Fitting an antibody to a DUF4242 domain

The surface this antibody covers takes in a helix, nearby loops and several strands, mixing acidic and basic side chains with small hydrophobic ones and a tyrosine. It belongs to a DUF4242 domain-containing protein from Hyphomonas sp. All structures and binding outcomes here are computed, not measured.

Target sequence: MTEQRFTIHQTGSTQELDAIHRALADEPAITAIVEESGRHYSVPDGDDLPEWTALRVYCQTDGDVAAFMDALRHRLAERLGWQVVNEVTFASF

Starting antibody Fv: VH: EVQLVESGGGLVQPGGSLRLSCAASGLTLRGDDMRWVRQAPGKGLEWVSLIYGESLISYADSVKGRFIISRHNSKNILYLQMNSLRAEDTAVYFCARLSKTNSLDVWGQGTAVTVSA VL: DIQLTQSPSFLSASVGDRVTITCRASQGVFDLLAWYQQKPGRAPKLLIYAASSLQSGVPSRFSGSGSGTVFTLTISSLQPEDFATYYCQQNFTRSATFGQGTKLEIK

Here is the predicted structure of the unmutated complex.
Amino acid sequence: MTEQRFTIHQTGSTQELDAIHRALADEPAITAIVEESGRHYSVPDGDDLPEWTALRVYCQTDGDVAAFMDALRHRLAERLGWQVVNEVTFASF
Amino acid sequence: EVQLVESGGGLVQPGGSLRLSCAASGLTLRGDDMRWVRQAPGKGLEWVSLIYGESLISYADSVKGRFIISRHNSKNILYLQMNSLRAEDTAVYFCARLSKTNSLDVWGQGTAVTVSA
Amino acid sequence: DIQLTQSPSFLSASVGDRVTITCRASQGVFDLLAWYQQKPGRAPKLLIYAASSLQSGVPSRFSGSGSGTVFTLTISSLQPEDFATYYCQQNFTRSATFGQGTKLEIK
């Protein structure tokens, strides 16, 4: 087992990430979850730039984090529905 | 203001039982990762148990099978049922919240448990 | 379990001194390391989370650094209220462990 990390993120609404955070607590391979947030800084048109929120997810896997993320996506879809899971992005470091 | 207040500590004989309570205000226990941490007299901090969400419950090996963490959602009270108590369980017991930034950011004042013949 | 070893276990210092406490983990914990201050008869107080982020309400003389297995807590200019015991804690595993503590005493 190797220590791995990845992110699950969403721009704007955080409702899907909140549901995912709660569901991740049930995953035995996931050891820690850290919430991060920020704003986009491409070109300010005013003060109202969209926020982003990410869950930095820490886990212990057999070393194939991409396969773990794909399997996790499917388990989360079974619990929460694809309408939730499709609104977020999984990304490796 | 977020507050945690422990109660239920006291003197108990080895083999006895005790239930600790942690009353929360300014936060909803159902939505938070909650921990019990203990500190034996003159010693350091030791993690005891956690509860988060609907099904995540975990225990330190030293208490597994003897201690039961639980929560009453409508009363907003966290519990630690301690059974088959031993002298080495003598400690101040704290409840604490694990923040979304993954650290214990809110602590109660602690409740003292003494296990002595 | 992940063991955390703090050094030194005891430190004697004067008001105004710069103090550094080290925490070493038995395996990598990324940046999932917190520092707490505890005064006698009191609950611990969070100082630093995520190795280097200052908790709200904590004076800026406190700072943290490190990643992986070695971490430091620094107090840049000791104040009288800083004499306490300091603990590190890893939060990478759910059985989150604490260091043995560093008692900081007035010289």
């Amino acid at each position: 087992m190797t220590e791995q990390r990845f992110t699950i993120h969403q721009t704007g609404s955080t409702q899907e990430l909140d549901a995912i955070h709660r569901a991740l607590a049930d995953e035995p391979a996931i050891t820690a979850i850290v919430e991060e947030s920020g704003r986009h800084y491409s070109v300010p048109d005013g003060d109202d730039l969209p926020e982003w929120t990410a869950l930095r997810v820490y886990c212990q896997t057999d070393g194939d984090v991409a396969a773990f993320m794909d399997a996790l996506r499917h388990r989360l879809a079974e619990r929460l529905g694809w309408q939730v899971v499709n609104e977020v992005t999984f990304a490796s470091f | 203001e977020v507050q945690l207040v422990e109660s239920g500590g006291g003197l108990v004989q080895p083999g006895g039982s005790l239930r600790l309570s942690c009353a929360a205000s300014g936060l909803t226990l159902r939505g938070d990762d909650m921990r019990w941490v203990r500190q034996a007299p003159g010693k350091g901090l030791e993690w005891v148990s956690l509860i988060y969400g609907e099904s995540l419950i975990s225990y330190a090996d030293s208490v597994k099978g003897r201690f039961i963490i639980s929560r009453h959602n409508s009363k907003n009270i966290l519990y630690l049922q301690m059974n088959s108590l031993r002298a080495e369980d003598t400690a101040v017991y704290f409840c604490a919240r694990l923040s979304k930034t993954n650290s214990l950011d809110v602590w109660g004042q602690g409740t003292a448990v003494t296990v002595s013949a | 379990d992940i063991q955390l070893t703090q050094s030194p276990s005891f430190l004697s210092a004067s008001v105004g001194d710069r103090v550094t406490i080290t925490c070493r983990a038995s395996q990598g914990v990324f940046d999932l390391l917190a520092w707490y201050q505890q005064k006698p008869g009191r609950a611990p107080k969070l100082l630093i989370y995520a190795a280097s982020s200052l908790q709200s309400g904590v004076p800026s003389r406190f700072s943290g650094s490190g990643s992986g297995t070695v971490f430091t807590l620094t107090i840049s200019s000791l104040q009288p209220e800083d004499f306490a015991t300091y603990y590190c804690q890893q939060n990478f595993t759910r059985s989150a462990t604490f260091g043995q503590g560093t008692k900081l005493e007035i010289k």

Numbering runs sequentially along each chain. Antibody residues are marked VH or VL, and unmarked residues belong to the target. Each step tests one or more swaps against the baseline, the best design so far.

Step 1. What happens with VH Tyr52Leu + VH Ser55Asn + VL Asp31Met + VL Leu32Met? Prediction: computed binding goes down. In the baseline, VH Tyr52 hydrogen-bonds to His21, VH Ser55 to Asp26 and VL Asp31 to Tyr58, while VL Leu32 rests against Tyr58. Losing those hydrogen bonds may matter, but the variant cannot be placed reliably and no single swap can be blamed.

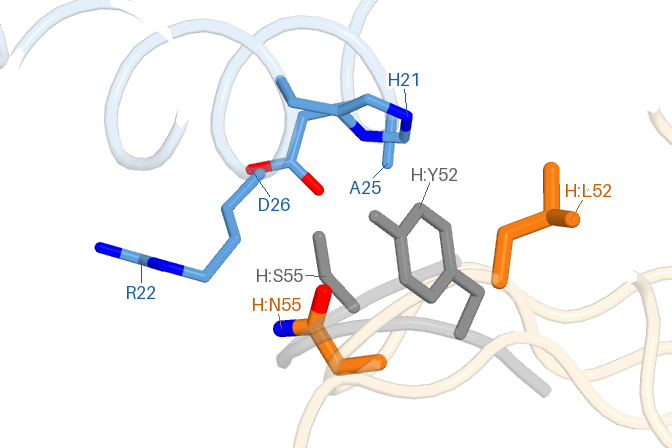
VH Ser55Asn + VH Tyr52Leu overlaid on the baseline pose near His21, Ala25 and Asp26, with old side chains gray, new ones orange and target residues blue. Here and below, any dashes link polar atoms that lie close in one sampled model; the text counts only contacts that most of the models share.

Step 2. How does VL Phe92Leu fare? Prediction: the swap is damaging. The CDR-L3 ring lies against Glu3 and Tyr58, and its backbone hydrogen-bonds to Thr31. The leucine variant's pose is uncertain, so its contacts offer no explanation.

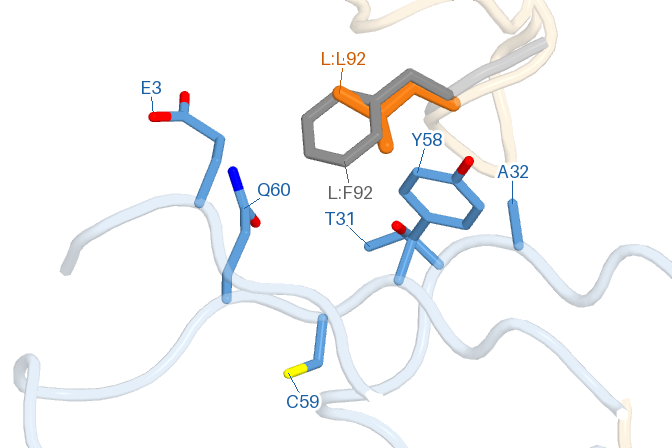
VL Phe92Leu overlaid on the baseline pose near Glu3, Thr31 and Tyr58.

Step 3. What about VH Asp33Asn + VH Tyr52Asn + VH Leu56Val + VH Lys100Arg? Prediction: computed binding goes up, and this becomes the baseline. VH Lys100, in CDR-H3, lies against Glu35 and shares a backbone hydrogen bond with it. Arginine keeps both contacts, adds salt bridges to Asp18 and Glu35, and both touches and hydrogen-bonds to His21. Its broad guanidinium group plausibly suits several partners at once.

VH Asn52 gives up the tyrosine's His21 bond and only grazes Ala25 and Asp26. VH Val56 settles against Asp26, whereas leucine only brushes Ala25, and VH Asn33 gains a faint contact with Ala25. The four swaps share the credit.

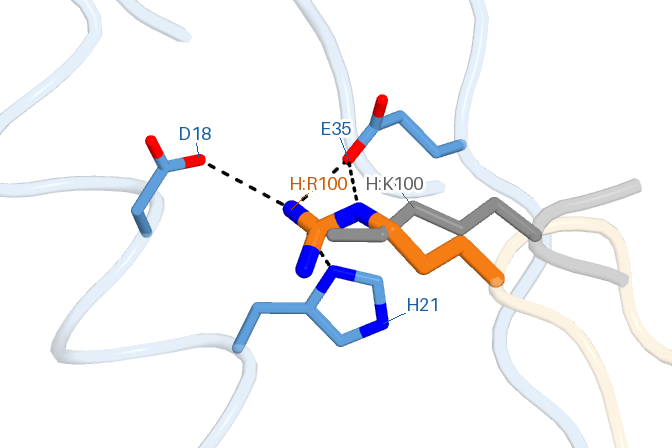
VH Lys100Arg with Asp18, His21 and Glu35.

Step 4. What does VL Phe92Leu do on this baseline? Prediction: it is advantageous and is carried forward. Here phenylalanine contacts Glu3 and holds the backbone bond to Thr31, but no longer rests on Tyr58. Leucine makes all three contacts. Elsewhere, VH Ser55 regains a hydrogen bond to Asp26, and VL Arg94 adds one to the Glu27 backbone. The contrast with step 2 suggests that this swap's value depends on the rest of the interface.

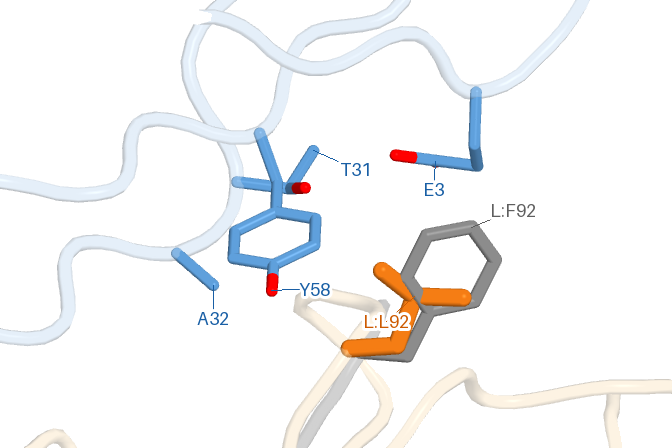
VL Phe92Leu with Glu3, Thr31 and Tyr58.

Step 5. What follows from VH Asn52Tyr? Prediction: computed binding goes down sharply. Tyrosine presses on Ala25, where asparagine only skims Ala25 and Asp26, and VH Asn102 shifts from Ala32 to Val34. These modest changes hardly explain so large a drop, though the bulky ring may disturb how CDR-H2 sits on the helix.

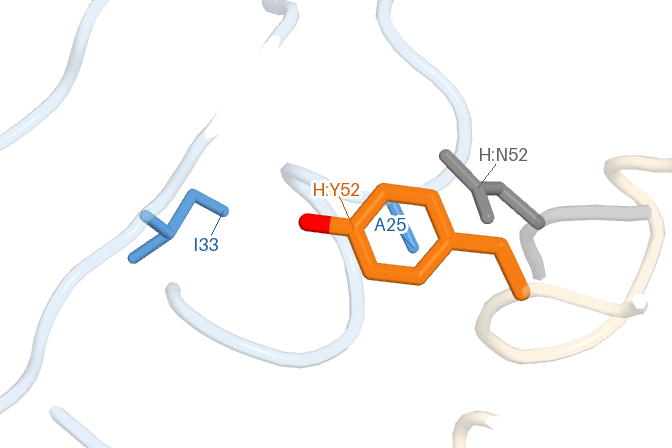
VH Asn52Tyr with Ala25 and Ile33.

Step 6. How does VH Asn52Tyr + VH Val56Leu + VH Arg100Gly + VL Leu92Phe compare? Prediction: the set is strongly damaging, and no dependable pose emerges. Glycine cannot make the salt bridges from VH Arg100 to Asp18 and Glu35. That is a likely cost, but the set also includes the tyrosine that does harm alone in step 5.

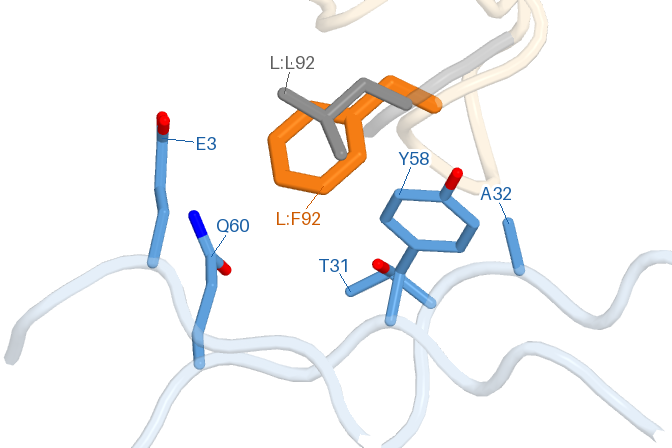
VL Leu92Phe with Glu3, Thr31 and Tyr58.

Step 7. And VH Asn52Tyr + VH Asn102Gly + VH Leu104Pro + VL Leu92Phe? Prediction: computed binding goes far down, with the pose unresolved. Glycine removes the VH Asn102 side chain beside Ala32. VH Leu104 has no stable target contact, although proline there could reshape CDR-H3. Neither effect can be separated from the other swaps.

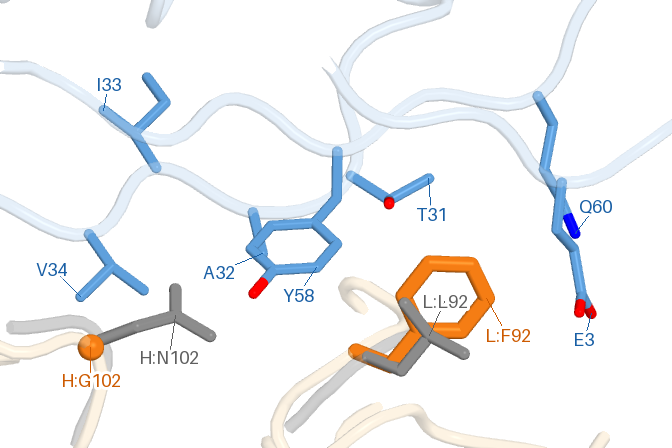
VL Leu92Phe + VH Asn102Gly with Glu3, Ala32, Val34 and Tyr58.

Step 8. What is the effect of VH Asn102Asp? Prediction: it is severely damaging. The asparagine sits against Ala32, on a strand that continues through Ile33 and Val34 to Glu35. Aspartate has nearly the same shape, so its charge probably suits this hydrophobic and acidic stretch poorly. There is no trustworthy pose to confirm that.

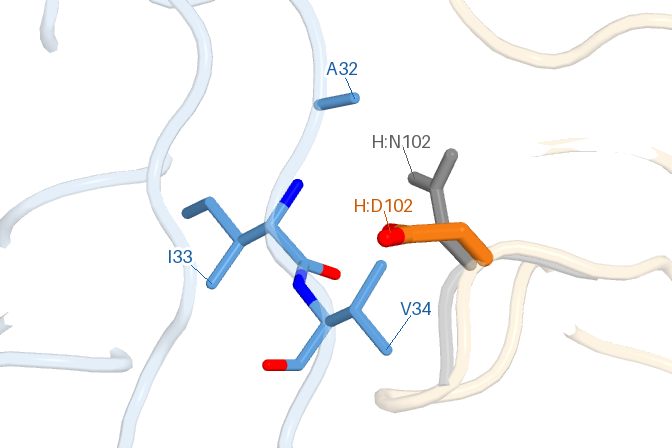
VH Asn102Asp overlaid on the baseline pose near Ala32, Ile33 and Val34.

Step 9. Where does VH Asn52Tyr + VH Val56Leu + VH Thr101Arg + VL Leu92Phe lead? Prediction: computed binding goes down steeply. VH Tyr52 again leans on Ala25, and VH Leu56 loosens valine's contact with Asp26. VH Arg101, like threonine, only brushes the strand, while VL Phe92 keeps leucine's contacts. VH Ser55 loses its backbone bond to Asp26 and VH Asn102 leaves Ala32, although CDR-L1 gains contacts with Glu3 and Tyr58. Given step 5, the tyrosine is a suspect, but it is not isolated here.

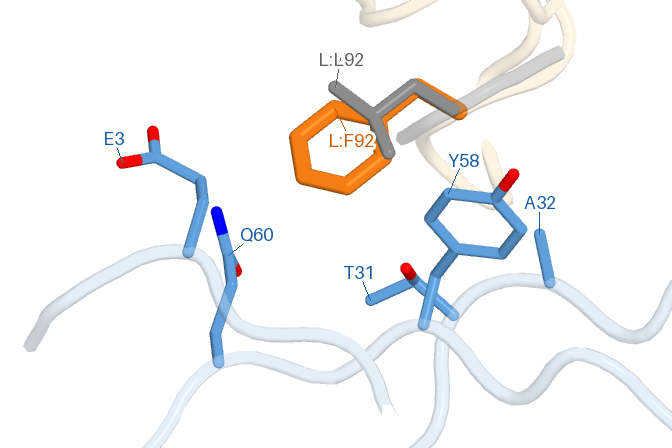
VL Leu92Phe beside Glu3, Thr31 and Tyr58.

Step 10. What comes of VH Asn33Leu? Prediction: it is tolerated, with no clear gain, so the baseline stays. Both side chains merely graze Ala25, which may explain the indifference. Other contacts shift with little net effect: VH Arg100 loses its His21 hydrogen bond and approaches the like-charged Arg22, and VH Asn102 moves from Ala32 to Val34.

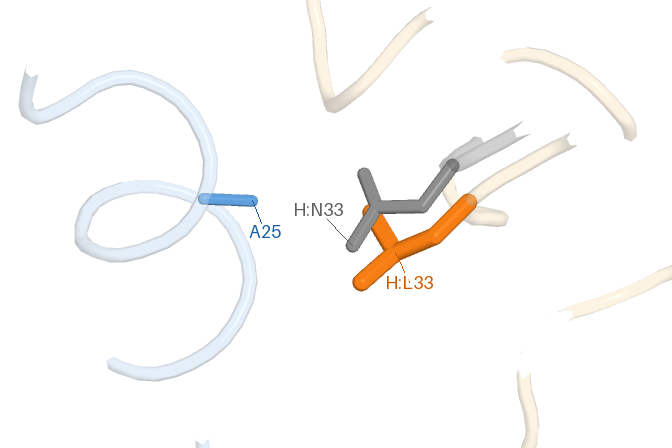
VH Asn33Leu with Ala25.

Step 11. How about VL Phe30Asp? Prediction: computed binding goes up, and the swap joins the baseline. The CDR-L1 phenylalanine rests against Arg5 and Tyr58. Aspartate forms a salt bridge with Arg5 and hydrogen-bonds to Tyr58 while staying snug against it, and VL Leu32 picks up Val34. This patch seems to prefer a partner for its charge and hydroxyl group over a nonpolar ring.

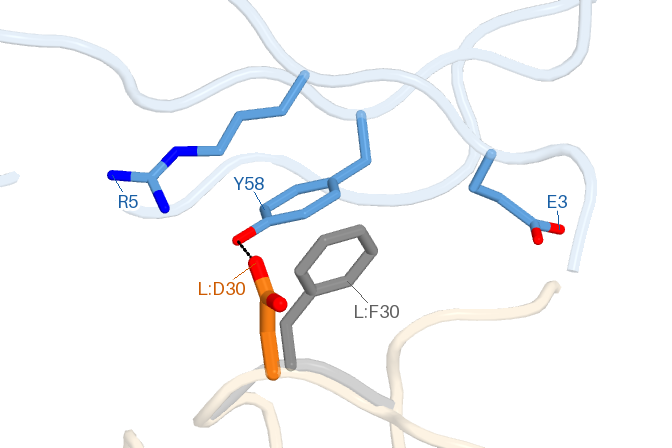
VL Phe30Asp with Glu3, Arg5 and Tyr58.

Step 12. What does VH Gly53Asn + VH Arg100His + VL Leu32Gln + VL Leu92Phe do? Prediction: the combination is very damaging and leaves the pose in doubt. Histidine is shorter than VH Arg100 and mostly neutral, making it an unlikely bridge between Asp18 and Glu35. Glutamine puts a polar group where VL Leu32 meets Val34 and Tyr58. Any of the four swaps could contribute.

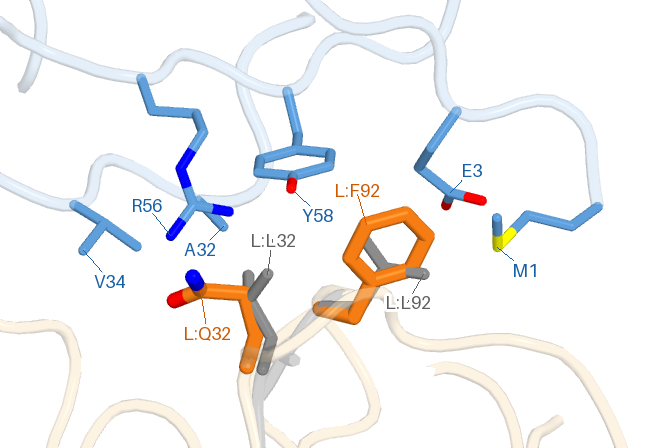
VL Leu92Phe + VL Leu32Gln overlaid on the baseline pose near Glu3, Val34 and Tyr58.

Step 13. What happens with VH Gly53Asn + VH Asn102Glu + VL Leu92Arg + VL Thr93Gln? Prediction: computed binding goes down a long way. Charges arrive where VH Asn102 contacts Ala32 and Ile33, and where VL Leu92 nestles among Met1, Glu3 and Tyr58. Burying them could be costly, but with four swaps and no reliable pose the cause stays open.

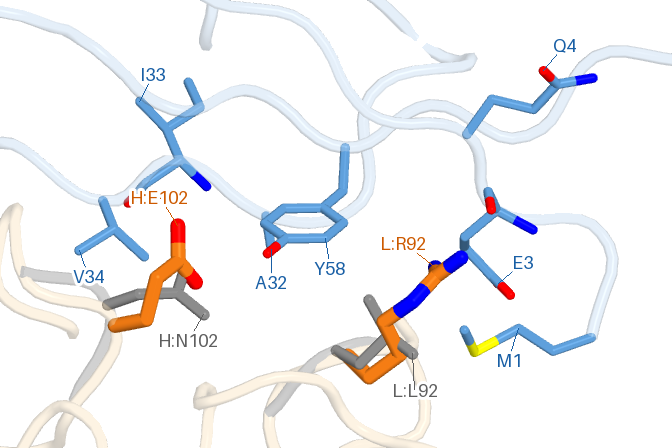
VL Leu92Arg + VH Asn102Glu overlaid on the baseline pose near Glu3, Ala32, Ile33 and Tyr58.

Step 14. How does VL Leu32Glu turn out? Prediction: this swap is heavily damaging. Leucine covers Val34 and Tyr58, and the variant cannot be positioned with confidence. Glutamate presumably sacrifices hydrophobic contact and brings a charge to a surface that cannot replace the water around it.

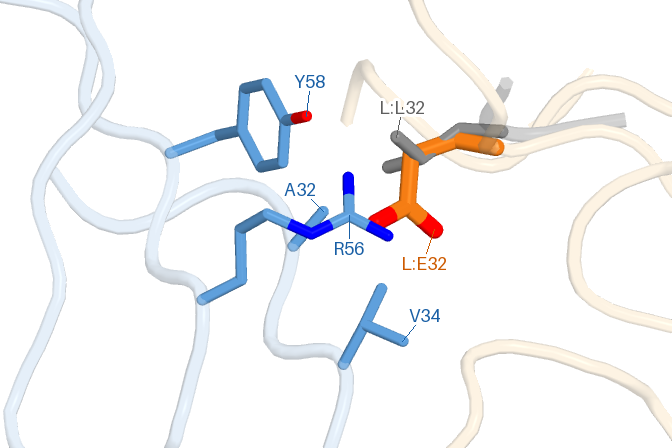
VL Leu32Glu overlaid on the baseline pose near Val34, Arg56 and Tyr58.

Step 15. What does VH Asn102Asp do with VL Asp30 in place? Prediction: computed binding again goes down sharply. The asparagine now lies against both Ala32 and Ile33, while the variant has no settled pose. The same result on two baselines supports the idea that negative charge is unwelcome here.

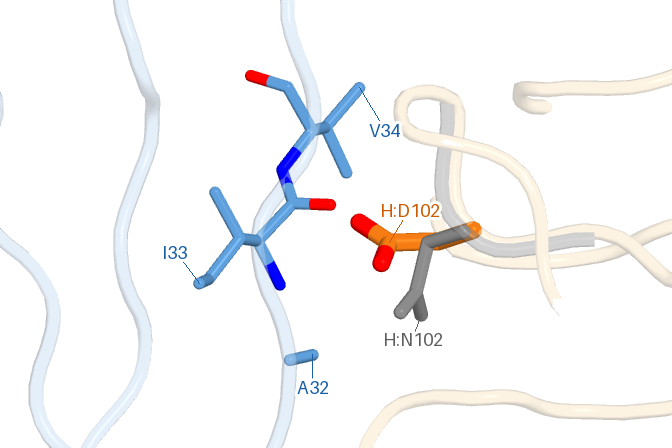
VH Asn102Asp overlaid on the baseline pose beside Ala32, Ile33 and Val34.

Step 16. What about VH Arg30Ser? Prediction: computed binding is essentially unchanged, and the swap is not kept. Neither side chain makes a lasting target contact from this CDR-H1 position, which probably explains the result.

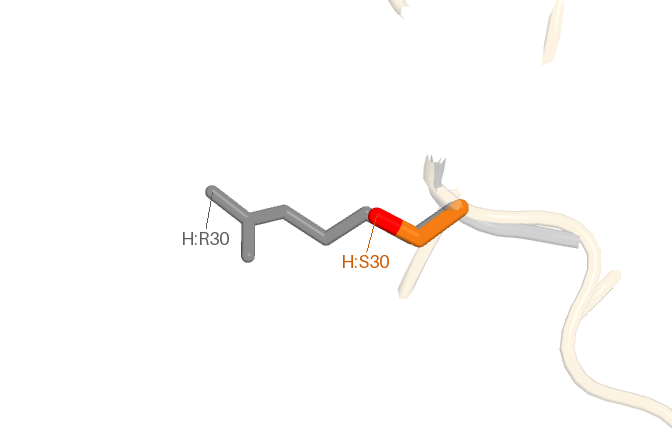
VH Arg30Ser, with no target residue close enough to be drawn.

The best design is the baseline from step 11, carrying VH Asp33Asn + VH Tyr52Asn + VH Leu56Val + VH Lys100Arg + VL Phe30Asp + VL Phe92Leu. Its predicted binding is far better than the starting antibody's, and its interface is modelled with confidence.

Final design: VH: EVQLVESGGGLVQPGGSLRLSCAASGLTLRGDNMRWVRQAPGKGLEWVSLINGESVISYADSVKGRFIISRHNSKNILYLQMNSLRAEDTAVYFCARLSRTNSLDVWGQGTAVTVSA VL: DIQLTQSPSFLSASVGDRVTITCRASQGVDDLLAWYQQKPGRAPKLLIYAASSLQSGVPSRFSGSGSGTVFTLTISSLQPEDFATYYCQQNLTRSATFGQGTKLEIK

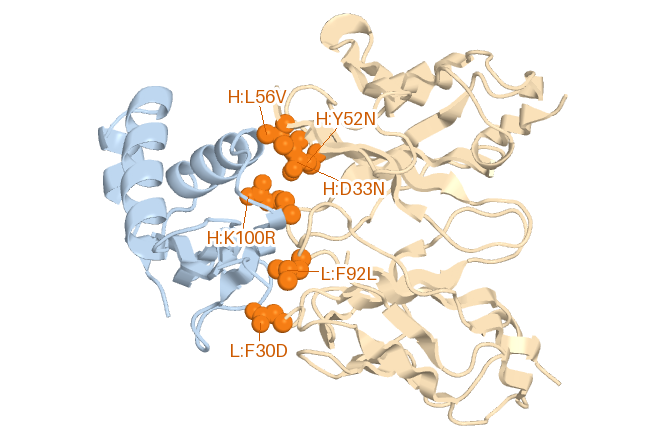
The final complex, with the target pale blue, the antibody pale orange and side chains that differ from the start as orange spheres.

What does this target want from a binder? The predictions favor charges that meet specific partners: aspartate at VL 30 for Arg5 and Tyr58, and arginine at VH 100 for Asp18, His21 and Glu35, though the arginine is never tested alone. VL Asp31 adds a modelled salt bridge to Arg56.

Across the strands they favor uncharged side chains: asparagine at VH 102 against Ala32 and Ile33, leucine at VL 32 against Val34 and Tyr58, and, once the VH swaps are present, leucine at VL 92. Near Ala25 and Asp26 they prefer compact asparagine at VH 52, alongside VH Val56 and hydrogen bonds from VH Ser55 and the VH Glu54 backbone. VL Arg94 holds the backbone of the adjoining target loop.

The clearest things to avoid, by these predictions, are aspartate at VH 102, glutamate at VL 32 and a return to tyrosine at VH 52. VH 30 and VH 33, with little or no target contact, appear more forgiving.